# Substitutions in a nanobody designed against a Rhodanobacter tail assembly chaperone

Target, a tail assembly chaperone from an unclassified Rhodanobacter (possibly one domain of it): MAGAGFHHHADIEARMLTTDTTSDTFTRTVKVRFATESGGFREGDFKASFRRITKERLDEFLDDEAGYTQSEVLDEVLTGVSGIGQKGEDGKIEELPPADQLKWVRNSIECCNAAFRDFFEAMRQDNGAEKTSKKRR

Starting nanobody: QVQLVESGGGLVQAGGSLRLSCAASGSHFDRSTAGWYRQAPGKQRELVAAITSDGSTTYADSVKGRFTLSRDNAKNTVYLQMNSLKPEDTAVYYCNVMRLFEYWGQGTQVTVSS

In the starting model, CDR1 and CDR3 met the target around an acidic helix-loop-helix segment running from L62 to E72. The binder's S27, H28, R31 and R99 made polar contacts there, while its L100 and F101 lay against a hydrophobic patch formed by the target's L62, F116 and F120. Framework residues touched the target near G39, F41 and R137. Numbering is sequential along each chain and follows no antibody scheme.

All structures here were modeled, and every verdict on binding is a prediction from the modeled interface, not a measurement. Each variant was built on, and compared with, the best design up to that point, called the working design.

## R99K

R99K was predicted to be strongly deleterious, and the variant could not be placed confidently on the target. R99, in CDR3, had formed a salt bridge with the target's D64, hydrogen-bonded to the backbone of G67 and Y68, and paired its own backbone with that of Q70. Lysine keeps the charge, but its single amino group probably could not replace a broad guanidinium that reached several acceptors at once.

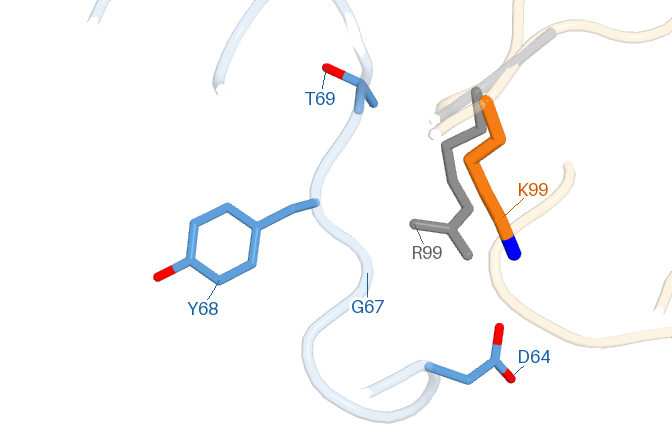
R99K beside D64, G67, Y68 and T69, with the old side chain in gray, the new one in orange and target residues in blue. Here and below, any dashes link polar atoms that lie close in one sampled model; the discussion ignores those that don't recur across predictions.

## E102D

E102D underperformed in silico. Glutamate and aspartate at this CDR3 position both hydrogen-bonded to the target's N113, so the contacts did not explain why the shorter acid fared worse.

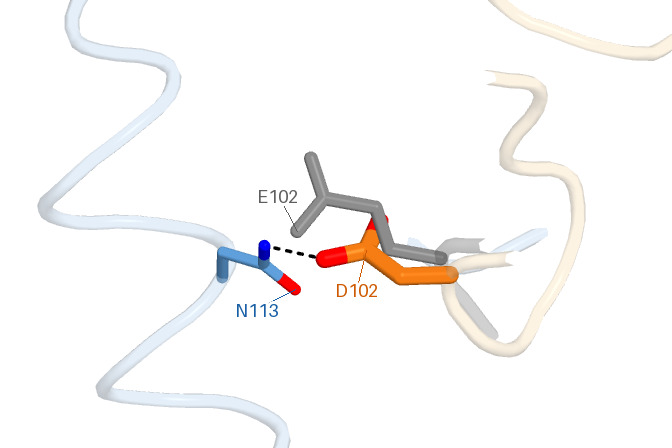
E102D beside the target's N113.

## S27T/M98F/R99T

The combination S27T/M98F/R99T was predicted to be very harmful and gave no reliable complex. S27 in CDR1 had hydrogen-bonded to the target's D64, and M98 in CDR3 had rested against Q70. Threonine at 99 has neither the charge nor the reach of arginine, which made it a plausible cause, though the other substitutions may have contributed.

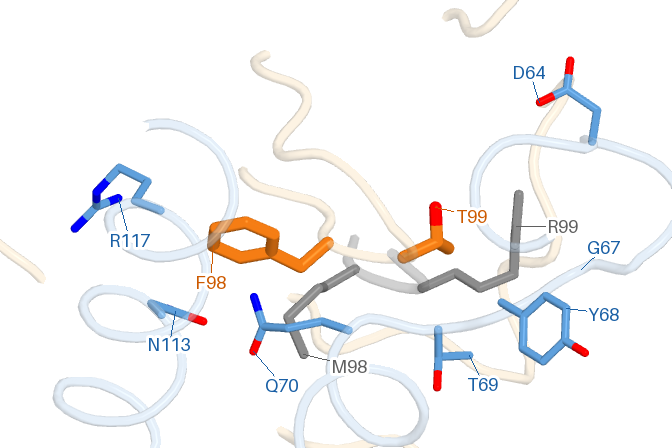
R99T and M98F with target residues including D64, Y68, Q70 and N113.

## L100F

L100F underperformed badly in silico. The CDR3 leucine had fitted against the target's L62 and F116, whereas phenylalanine left the binding mode uncertain. Both side chains are hydrophobic, so the likely difficulty was shape: a rigid, flat ring may not fit where a smaller branched chain did.

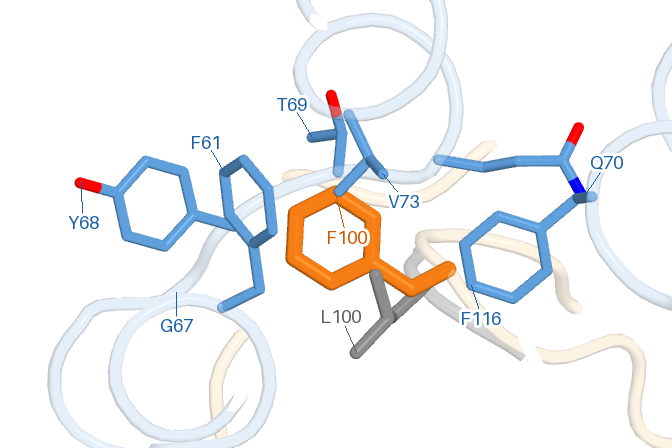
L100F superposed on the earlier design's pose, near target residues including F61, Y68, V73 and F116.

## H28S/R31K/M98H

Together, H28S/R31K/M98H were predicted to be severely deleterious, with no trustworthy placement of the nanobody. In CDR1, H28 had hydrogen-bonded to the backbone of the target's E65, and R31 had bonded to the G67 backbone while forming a salt bridge with E72. Serine is much shorter than histidine and lysine offers fewer donors than arginine, but neither effect could be separated from that of replacing M98 beside Q70.

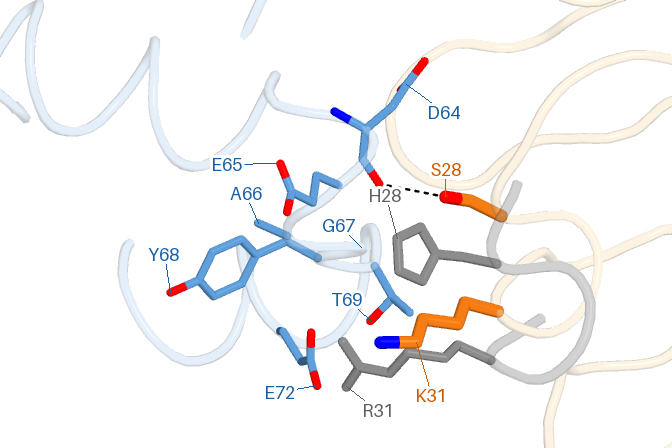
R31K and H28S along the target's D64 to T69 segment and E72.

## R31P/L100M/F101Y

R31P/L100M/F101Y also fell far short of the working design in silico, and no dependable pose emerged. Proline removed the charge that had paired with the target's E72. Methionine reshaped the contact with L62 and F116, and tyrosine added a hydroxyl to the ring that had lain among L62, F116 and F120. Any of these could have been costly.

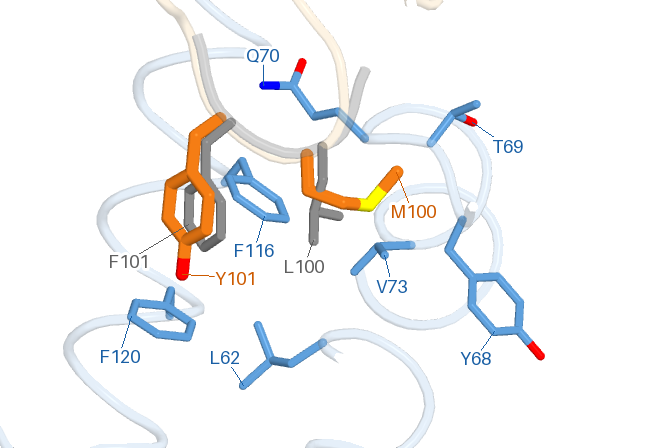
L100M and F101Y laid onto the earlier design's pose, near target residues including L62, F116 and F120.

## H28G/F101S/E102D

H28G/F101S/E102D was predicted to be highly harmful, leaving the complex unresolved. Glycine removed the side chain beside the target's E65 and G67, and serine left little to cover the hydrophobic patch. Since E102D alone had cost less, the other substitutions probably added to the damage.

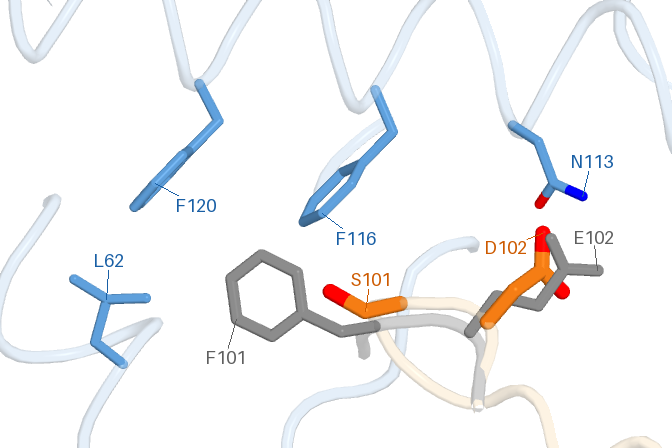
F101S and E102D overlaid on the earlier design's pose, with the target's L62, N113, F116 and F120.

## R99T/L100R/F101I

The CDR3 variant R99T/L100R/F101I underperformed by a wide margin in silico and could not be positioned with confidence. It gave up the arginine that paired with the target's D64, put a charge where leucine had met L62 and F116, and removed the neighboring aromatic ring. An arginine one position along did not rescue it, although individual effects could not be assigned.

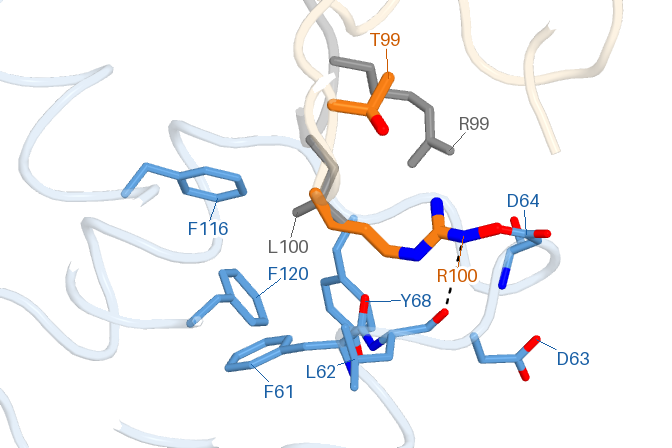
L100R and R99T with target residues including F61, L62, D64, F116 and F120.

## R31H

On its own, R31H was predicted to be strongly deleterious, and its model was unreliable. R31 had lain along the target's T69, linking the G67 backbone and the E72 carboxylate. Histidine is shorter and mostly uncharged at neutral pH, so it probably could not span these partners or complement the acid.

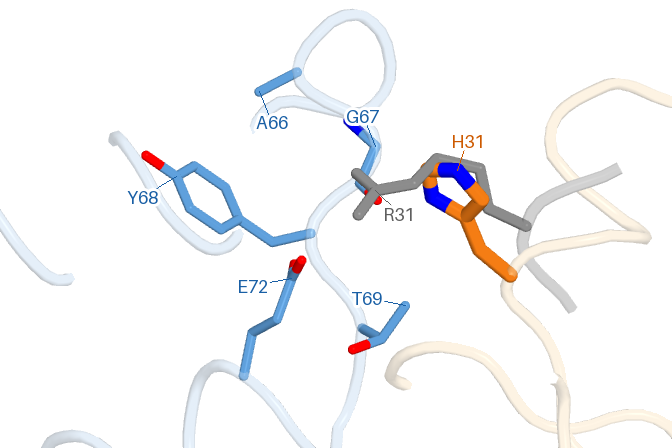
R31H beside the target's A66, G67, Y68, T69 and E72.

## T33I

T33I outperformed the starting sequence in silico and became the working design. Neither threonine nor isoleucine at this CDR1 position touched the target consistently, but the backbone of the binder's L100 gained a hydrogen bond to the target's Q70. The more hydrophobic side chain may have helped to seat CDR3, an indirect effect that the contacts could not establish.

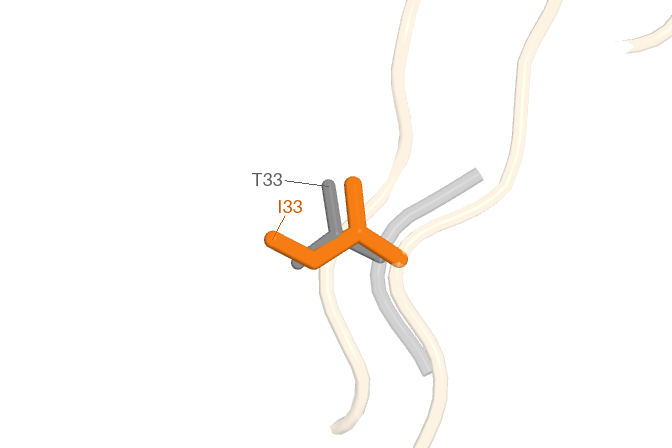
T33I, with no target residue close enough to be drawn.

## S27T

S27T was predicted to be neutral and was not kept. Serine had hydrogen-bonded to both the side chain and backbone of the target's D64, which threonine only grazed. Elsewhere, the binder's I33 and M98 gained contacts with I109 and N113, its H28 and Q44 lost contacts with E65 and G39, and its D61 came near the like-charged target residue E37. Either these shifts balanced out or the serine's bonds mattered little.

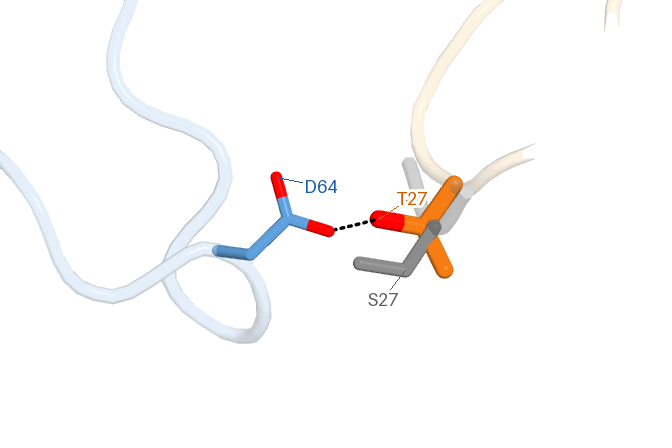
S27T beside the target's D64.

## L100Y

A large deleterious effect was predicted for L100Y, which had no convincing pose. Leucine had provided contact with the target's L62 and F116 and, in the working design, the backbone bond to Q70. Tyrosine echoed phenylalanine, supporting the inference that this site had little room for an aromatic ring.

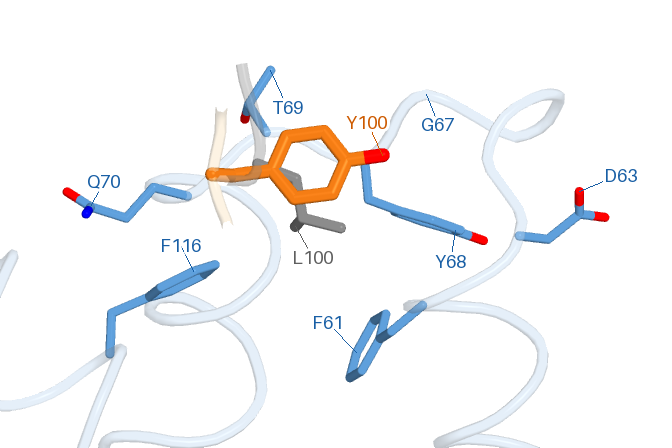
L100Y with target residues including F61, Y68, Q70 and F116.

## F101L

F101L underperformed markedly in silico. Phenylalanine had contacted the target's L62, F116 and F120, but leucine held no steady contact and the nanobody shifted. The binder's H28 traded E65 for D64, its Q44 lost a hydrogen bond to G39, and its R31 and E46 picked up contacts with G67 and F41. Hydrophobicity alone seemed insufficient here, perhaps because only a broad ring could cover the patch.

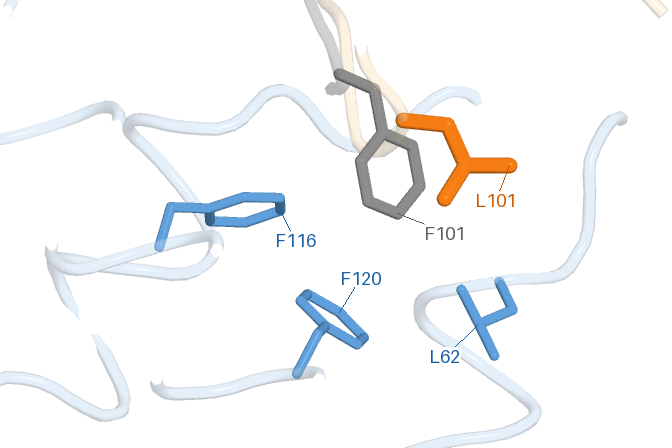
F101L with the target's L62, F116 and F120.

## R31H again

R31H, now made in the presence of I33, was again predicted to be very harmful. The arginine's links to the target's G67, T69 and E72 gave way to an uncertain complex. Whatever I33 contributed, it did not make up for this loss.

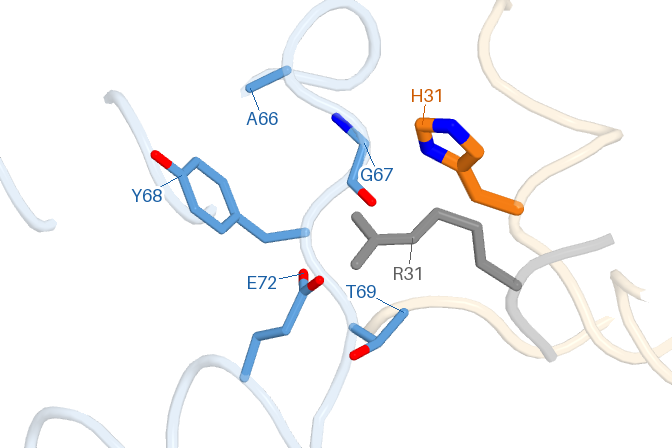
R31H near the target's A66 to T69 segment and E72.

## R31L/R99Y/E102Y

R31L/R99Y/E102Y was predicted to be severely deleterious and yielded no credible binding mode. It removed both arginines that had paired with the target's E72 and D64, leaving uncharged side chains to face an acidic surface. E102 had only brushed N113 in the working design, and the effect of tyrosine there could not be judged separately.

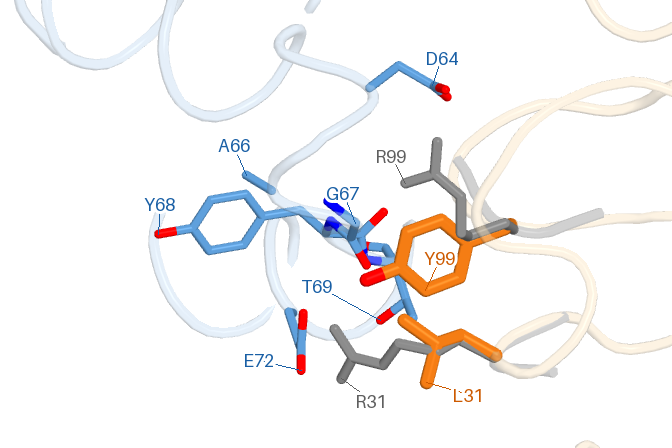
R99Y and R31L superposed on the earlier design's pose, with target residues including D64, G67, T69 and E72.

## E102R

E102R was predicted to be beneficial and joined T33I in the working design. Where glutamate had made only a glancing contact with the target's N113, arginine formed a salt bridge with E110. The binder's Y37 also gained a hydrogen bond to E110, and its I33 and M98 settled against I109 and N113, while H28 and Q44 lost contacts with E65 and G39. A positive charge near E110 probably suited this helix better than either acid had.

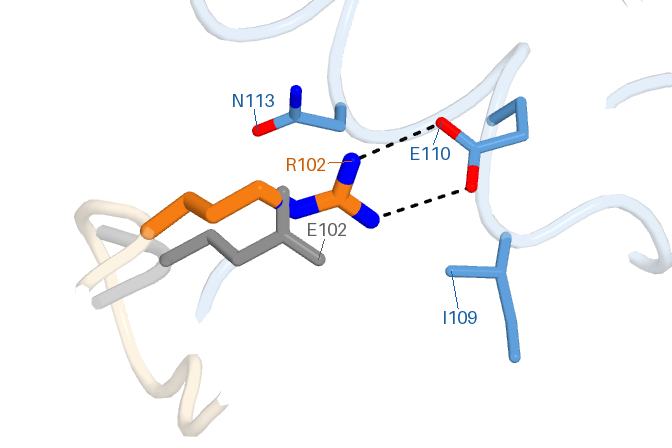
E102R beside the target's I109, E110 and N113.

## M98H

M98H underperformed heavily in silico, and the nanobody's position became uncertain. The flexible methionine had lain against the target's Q70 and N113. A rigid imidazole may have fitted poorly between them, which would be consistent with the earlier combinations carrying histidine or phenylalanine here.

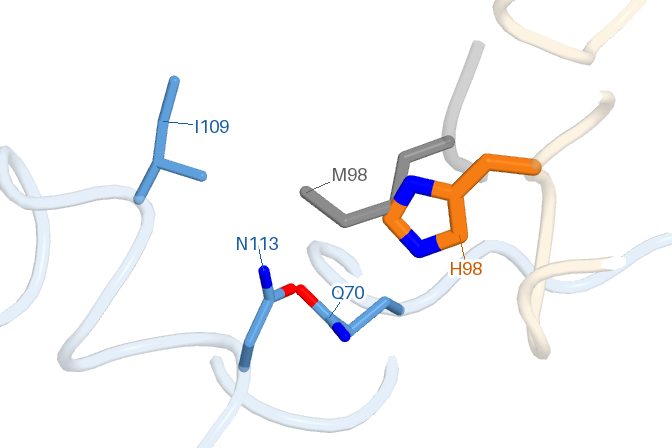
M98H with the target's Q70, I109 and N113.

## S27R/T58I/M98T

S27R/T58I/M98T outperformed the working design in silico, and all three substitutions were kept. R27 exchanged serine's hydrogen bond to the target's D64 for contact with E65, with no salt bridge evident. In CDR2, I58 lightly touched I109, whereas threonine had made no steady contact. T98 stayed against Q70 but left N113, which the binder's R102 now touched, and R99 lost some contact with Y68. Added positive charge near the acidic segment and a compact residue at 98 were both plausible benefits, but none of these substitutions was tested alone.

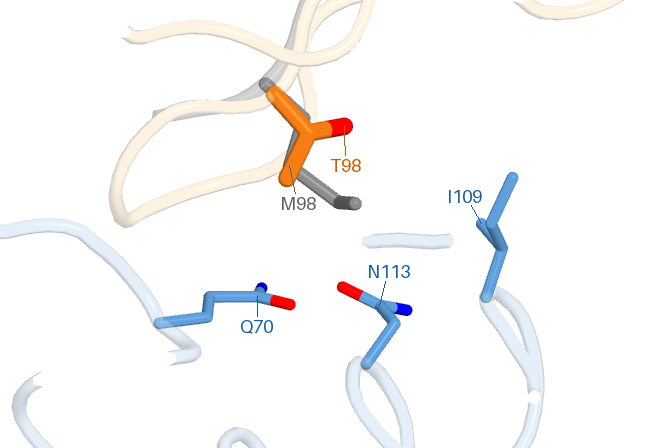
M98T with the target's Q70, I109 and N113.

## The final design

The best design overall carried S27R/T33I/T58I/M98T/E102R. It far outperformed the starting nanobody in silico, and its interface was predicted with confidence.

Final sequence: QVQLVESGGGLVQAGGSLRLSCAASGRHFDRSIAGWYRQAPGKQRELVAAITSDGSTIYADSVKGRFTLSRDNAKNTVYLQMNSLKPEDTAVYYCNVTRLFRYWGQGTQVTVSS

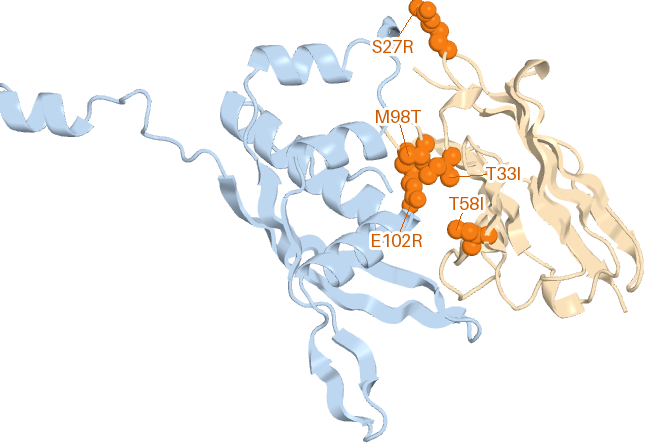
The final complex, with the target in pale blue, the binder in pale orange and side chains that differ from the start as orange spheres.

## What this target favors

The predictions favored arginines facing the target's acids: binder position 99 toward D64, 31 toward E72 and 102 toward E110. At 31 and 99, hydrogen bonds to the target's loop backbone appeared to matter alongside charge. For the L62, F116 and F120 patch, the models preferred leucine at binder position 100 and phenylalanine at 101.

Around this core, they favored isoleucine at 33, which ended up against the target's I109, and accepted methionine or threonine at 98 beside Q70. Position 27 was permissive. H28 was retained throughout but never tested alone, and R27, I58 and T98 were supported only as a group.

The predictions argued against lysine at 99, histidine at 31 or 98, aromatic rings at 100, leucine at 101 and an acid at 102. At the core positions, even substitutions that looked conservative were predicted to be very costly.